Designing a minibinder against a GrpE protein homolog

A phenylalanine, flanked by a leucine and a glutamate, sits in a strand of the target, a GrpE protein homolog from Protostomia. The starting design, a minibinder of 66 residues, lays a strand and a helix against this region. All the structures described here, and every gain, loss or lack of effect, are computational estimates rather than measurements.

Target sequence: MNASETNGQNSANEDNELSRMRDENKKLIDLVAEIDDKYKRSLADAENTRIRMRKQVDDAKVYGIQSFCKDLLEVADVLHTAVDSVPQEAIRGDNKVLKSLYSGLEMTEKQLQTVFRRHGLIQMNPIGEKFDPNSHHALFEALVPDKEPGSVATVTKVGYKLHDRTIRPAMVGVVKANP

Starting binder sequence: MKIIIDVYIENKNGEIKLFAIFILEPDDDDEIKEALKAIFKFIDELYNSAPDDEDNKLYIYIEYIR

Backbone model:
């Protein structure tokens, strides 16, 4: 076997093998870059998911009681009606049992509102304030002398916010400007 | 739909003055009922806050506008 001929044929095969190995190396480099890019995108997606899930948990902690609070508003309304139904002349009279019962109901209502506030449930009773369509619902407009136009003339049903979210608007009558 | 309620007050001398005008544009029948209850309660409160209210008469006119 001629060393020159074998060396020339082996050299041609080695050049072909080197060219093929260079092409495979480029393909592998490109594949690694593609996989690295996919990996980095996957890390970003996971982080975005973690952030989103944390916000969902935080929102559930803050607003998870909203439905229960809405149902409790009906109880608060009935308690207020009970307190408000007692005539002032009966309270001023000599009936000590009635006066004690009234005082107990009034304290119960006050304590209920204190408990509401501790949980971020805030009453809105905006009589005399400027009408706010985000927090108030106007049942009617009134043209009444000596009242500031755009103000709340009367509150028929108090509203409530749970933290920053209005869960029931205050039902109000609004003073209309004279034309 | 629009409802206008005009309230006039007549004193014992027969003088008639505008007491209040209420304007409502209700969304449904339940809102009409709620608004009317509130309006009449408010009228009652205004009337009873007046110093000479025992002989006064109130005239209430209701207008229904499409």
């Amino acid at each position: 076997m001629n060393a020159s001929e074998t060396n020339g044929q082996n050299s041609a095969n080695e050049d072909n093998e080197l060219s093929r190995m260079r092409d495979e190396n480029k393909k592998l480099i490109d594949l690694v870059a593609e996989i690295d890019d996919k990996y980095k995108r996957s890390l970003a997606d996971a982080e975005n998911t973690r952030i989103r899930m944390r916000k969902q948990v935080d929102d559930a902690k803050v607003y998870g009681i909203q439905s229960f609070c809405k149902d409790l508003l009906e109880v608060a309304d009935v308690l207020h009606t009970a307190v408000d139904s007692v005539p002032q002349e009966a309270i001023r009279g000599d009936n000590k049992v009635l006066k004690s019962l009234y005082s107990g109901l009034e304290m119960t209502e006050k304590q209920l509102q204190t408990v509401f506030r501790r949980h971020g449930l805030i009453q809105m009773n905006p009589i005399g304030e400027k009408f706010d369509p985000n927090s108030h619902h106007a049942l009617f407009e009134a043209l009444v002398p000596d009242k500031e136009p755009g103000s709340v003339a009367t509150v028929t049903k108090v509203g409530y916010k749970l933290h920053d979210r209005t869960i029931r608007p205050a039902m109000v009558g609004v003073v209309k400007a004279n034309p | 739909m629009k409802i206008i309620i005009d309230v006039y007050i007549e004193n014992k001398n027969g003088e008639i003055k505008l007491f209040a005008i209420f304007i409502l544009e209700p969304d449904d029948d339940d809102e009409i009922k709620e608004a009317l209850k509130a309006i009449f309660k408010f009228i009652d409160e205004l009337y009873n806050s007046a110093p000479d209210d025992e002989d006064n008469k109130l005239y209430i006119y209701i207008e229904y506008i499409r």

The binder's second strand pairs with the target through backbone hydrogen bonds, from Ile21 to target Leu143 and from Ile23 to target Glu141. Binder Phe22 and Leu24 on that strand, and Ile39 on the helix, gather around the phenylalanine, target Phe140. The helix reaches from target His137 at one end to target Val144 at the other. Each step alters the running best, initially this design, and its changes are carried forward only if the result is better.

Step 1 makes the changes D27W/L46A, and the modelled interface deteriorates. Binder Asp27, in a loop, only grazes target His137, and tryptophan finds no lasting partner there. On the binder helix, Leu46 rests against target Val144, which the shorter alanine no longer holds. Losing that hydrophobic contact is a plausible cause, although the two changes are not tested separately.

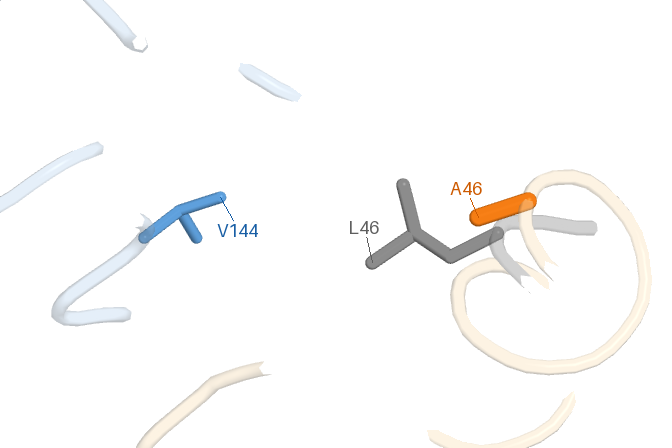
L46A is shown beside target Val144, with the old side chain in gray, the new one in orange and the target in blue. Each close-up shows one of several predicted models, with close polar atoms joined by dashes; the text counts only contacts that most of the models share.

Step 2, I23D/I39P, is predicted to diminish binding sharply. Binder Ile23 pairs with target Glu141 and lies against target Lys176, while binder Ile39 meets target Phe140. The variant cannot be placed reliably on the target. Aspartate is a poor strand former and proline disrupts a helix's hydrogen bonding, so either could undermine the binding surface.

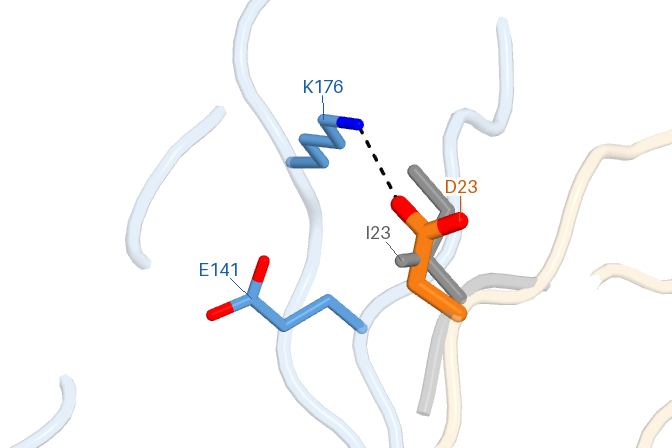
I23D is shown with target Glu141 and Lys176.

With I21F/E34R in step 3, the modelled interface deteriorates. Beforehand, binder Ile21 meets target Leu143 with both backbone and side chain, and Glu34 on the binder helix leans on target Leu139. Afterwards the binder's position is too uncertain to read contacts from. The bulky ring or the reversed charge might be responsible.

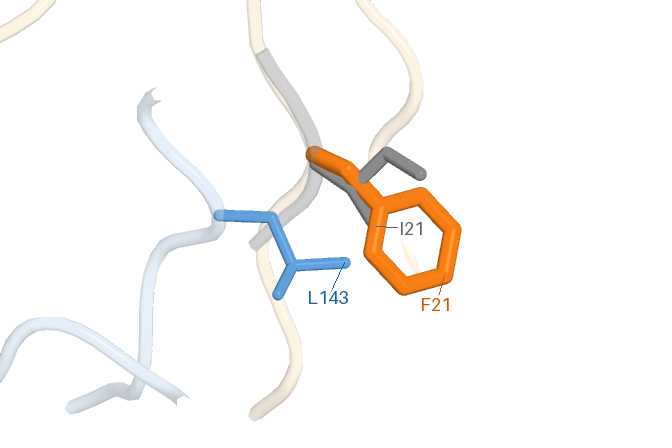
I21F is shown next to target Leu143.

Step 4 tries I21N/E34L, and predicted binding is about the same. Binder Asn21 keeps the backbone bond to target Leu143 and trades side-chain packing for a hydrogen bond to target Lys176. Binder Leu34 touches target Thr156 as well as Leu139. Elsewhere, binder Phe42 gains target Val144, while binder Ala35 loses target Leu139. These gains and losses may cancel, and the starting design remains the running best.

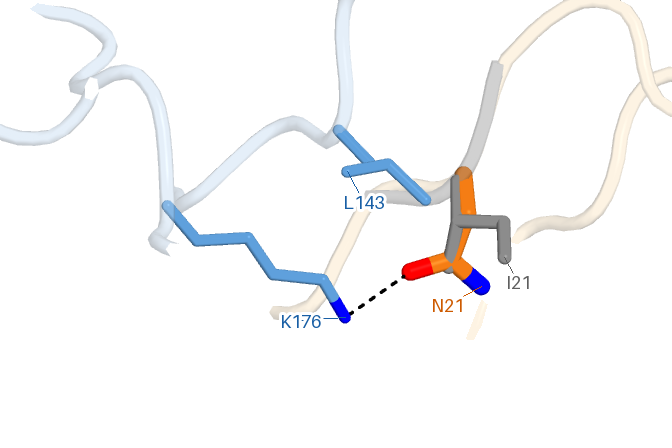
I21N is shown with target Leu143 and Lys176.

Step 5, L24V, is predicted to boost binding. Leu24 on the binder strand presses against target Phe140, whereas the smaller valine only brushes it and target Leu139. Meanwhile, binder Ala38 comes into contact with Phe140. Valine suits strands well, and its smaller size may let the helix settle closer to the target's ring. L24V is carried forward.

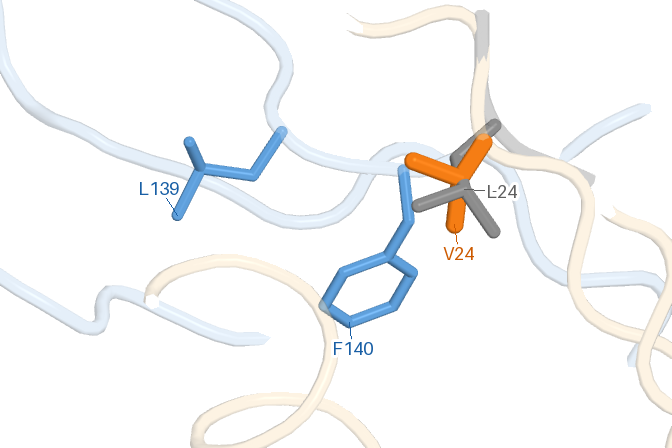
L24V is shown beside target Leu139 and Phe140.

In step 6, I21L/E34R makes the modelled interface deteriorate. Binder Leu21 retains the backbone bond to target Leu143 but loses isoleucine's side-chain contact with it. Binder Arg34 hardly reaches target Leu139, on which the glutamate rests. Leucine's different branching may fit the strand less well, or arginine may be unwelcome near the positive target Lys157.

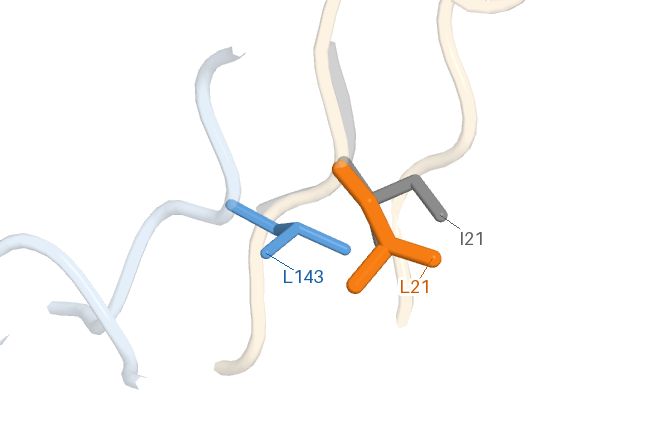
I21L is shown next to target Leu143.

Step 7 introduces E34Y, which leaves predicted binding essentially level. On the binder helix, tyrosine keeps glutamate's contact with target Leu139 and extends to target Thr156 and Met171, but the neighbouring binder Ala35 loses Leu139. Touching more of the target brings no clear benefit here, and the change is not kept.

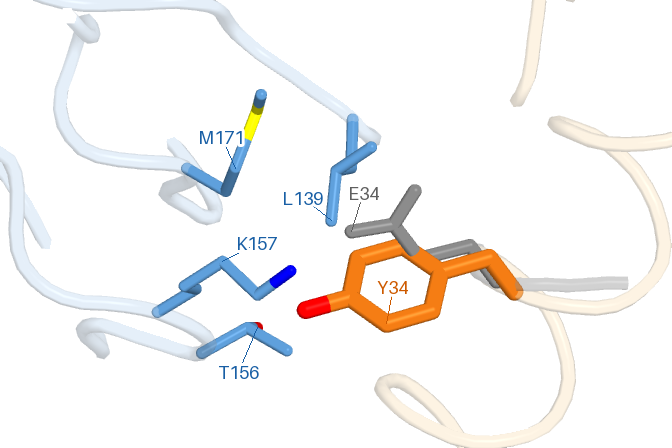
E34Y is shown among target Leu139, Thr156, Lys157 and Met171.

Step 8, E31T, is predicted to diminish binding. In the running best, Glu31 on the binder helix forms a hydrogen bond with target His137 and lies against both it and target Leu139. Threonine holds none of these contacts. It is probably too short to put a hydrogen-bonding group within reach of the histidine.

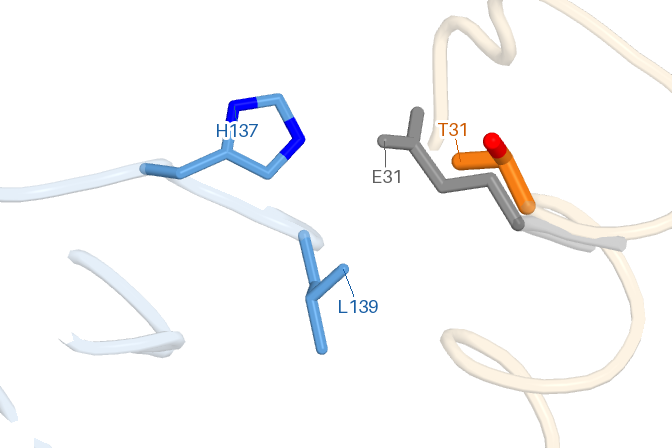
E31T is shown with target His137 and Leu139.

After E34D in step 9, the modelled interface is about as good as before. Aspartate preserves the negative charge on the binder helix but, being shorter than glutamate, only skims target Leu139. This suggests that the glutamate's packing contributes little. The running best keeps Glu34.

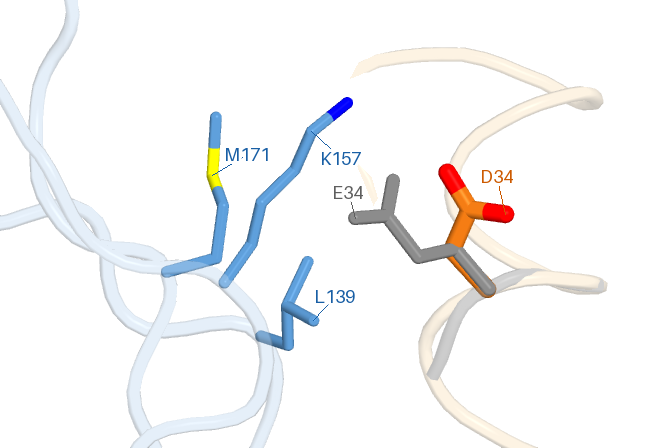
E34D is shown near target Leu139, Lys157 and Met171.

Step 10 makes F22W/E45S, and the modelled interface deteriorates severely. Phe22 on the binder strand sits against target Phe140 and Ala142, while Glu45 on the helix has only a glancing contact with target Thr154. No dependable arrangement of the complex emerges for the variant. Crowding by the larger tryptophan is a reasonable guess, but serine may also weaken the helix.

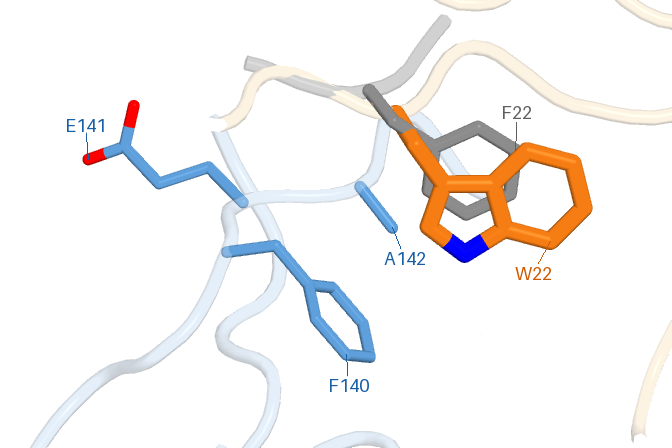
F22W is shown with target Phe140, Glu141 and Ala142.

F19Y/A35V, in step 11, is predicted to diminish binding greatly. Binder Phe19, on the strand, just grazes target Pro145, and binder Ala35, on the helix, lies against target Leu139. The variant has no trustworthy placement. Valine is bulkier than alanine and less suited to a helix, so it may spoil a close fit, though the tyrosine's added hydroxyl cannot be excluded as a cause.

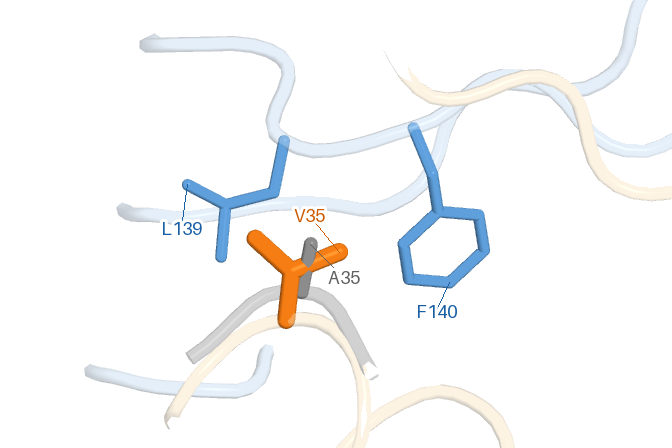
A35V is shown beside target Leu139 and Phe140.

Step 12 tries F19L, with a neutral effect on predicted binding. The binder's light touch on target Pro145 becomes a similarly light touch on target Leu143, Val144 and Pro145. This strand position seems peripheral, with no particular need for an aromatic ring. The running best is unchanged.

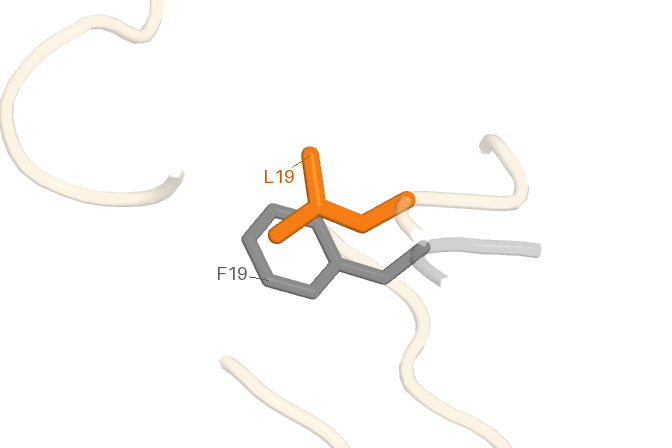
F19L is shown with no target residue close enough to be drawn.

With I39R in step 13, the modelled interface deteriorates drastically. Ile39 on the binder helix supplies a nonpolar surface for target Phe140, and with arginine there the binder cannot be docked with any certainty. Since this is a lone change, the loss can be assigned to it. A long, charged side chain probably cannot be accommodated in this hydrophobic cluster.

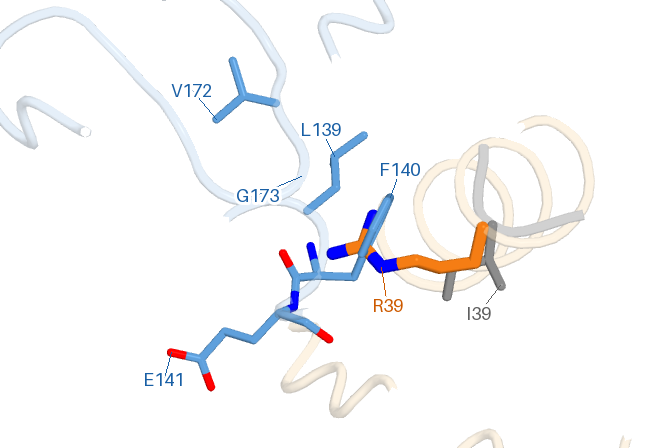
I39R is laid onto the earlier design's pose, near target Leu139, Phe140, Glu141, Val172 and Gly173.

Step 14 makes A38G/F42Y, and the modelled interface improves. On the binder helix, Ala38 contacts target Phe140 and Thr156, whereas glycine only brushes these and target Thr154. Binder Tyr42 keeps phenylalanine's contacts with target Ala153 and Thr154 but gives up Phe140, and binder Ile23 gains target Leu143. Removing a methyl group and adding a hydroxyl may let the binder reseat itself, but the contacts do not clearly explain the gain, and neither change can be credited alone. Both are carried forward.

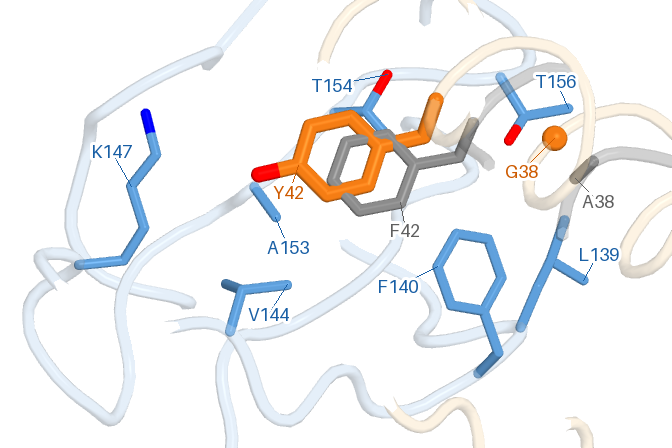
A38G/F42Y is shown with nearby target residues, including Phe140, Ala153, Thr154 and Thr156.

Step 15, E34L/S49E, is predicted to boost binding. Where binder Glu34 meets target Leu139, leucine also reaches target Thr156 and Lys157, presumably using their nonpolar portions. Farther along the helix, binder Ser49 has no stable partner, but glutamate forms a salt bridge with target Lys147. Either addition could help. E34L also appears in the neutral step 4, but with a different companion, so its own effect remains unresolved. Both changes join the running best.

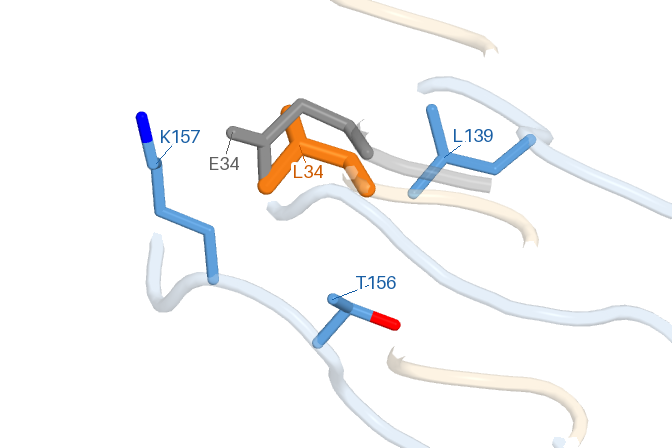
E34L is shown with target Leu139, Thr156 and Lys157.

In step 16, D53G leaves predicted binding much as it is. This binder loop position makes no persistent contact with the target as either aspartate or glycine, which fits the lack of effect. The change is not retained.

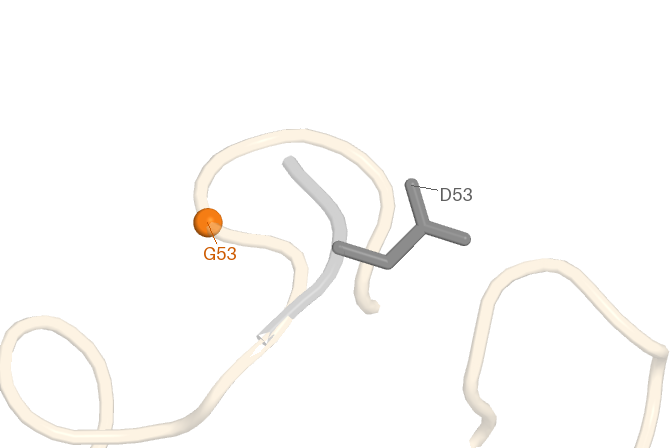
D53G is shown with the old binder laid onto the new pose and no target residue close enough to be drawn.

Step 17 introduces F22K, and the modelled interface deteriorates steeply. Binder Lys22 loses the ring's packing against target Phe140 and Ala142 and instead makes a backbone bond to target Glu141. Binder Ile21 and Ile23 lose their backbone bonds, and binder Ala20 takes over the one to target Leu143. Binder Ile21 moves from target Leu143 to Phe140, and binder Phe19 meets target Val144. The strand appears to slip by one residue, perhaps to avoid burying the lysine's charge.

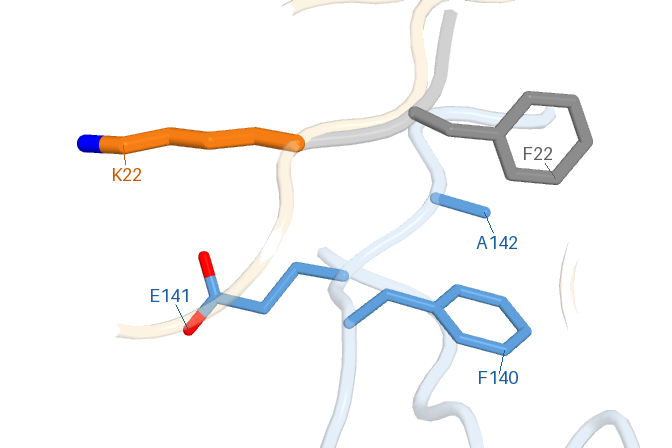
F22K is shown with target Phe140, Glu141 and Ala142.

The best design overall comes from step 15 and carries L24V/E34L/A38G/F42Y/S49E. Its modelled interface is confidently placed and greatly improved over the starting one.

Final binder sequence: MKIIIDVYIENKNGEIKLFAIFIVEPDDDDEIKLALKGIFKYIDELYNEAPDDEDNKLYIYIEYIR

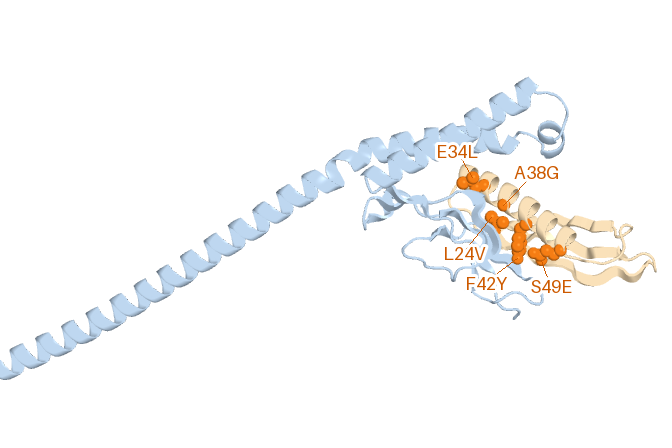
The whole final complex is shown with the target in pale blue, the binder in pale orange and the side chains that differ from the start as orange spheres.

The predictions favor a binder that pairs its strand with target Glu141 and Leu143, through the backbone of Ile23 and Ile21, and encloses target Phe140 with the hydrophobic Phe22 and Ile39. Beside this core they favor compact binder residues: valine at 24, alanine at 35, and glycine at 38 together with a tyrosine at 42 that lies on target Ala153 and Thr154. Of these, only the valine is tested alone.

Along the binder helix, they favor a glutamate at 31 long enough to reach target His137. Evidence from paired changes also supports leucine at 46 against target Val144, and leucine at 34 on target Leu139 combined with glutamate at 49 opposite target Lys147. Binder positions 19, 34 and 53 tolerate some variety. For predicted binding, the clearest things to avoid are a positive charge at 22 or 39 and a short threonine at 31. More tentatively, the predictions disfavor extra bulk at 22 or 35, arginine at 34, and residues that could disrupt the contacting strand or helix, such as aspartate at 23 and proline at 39.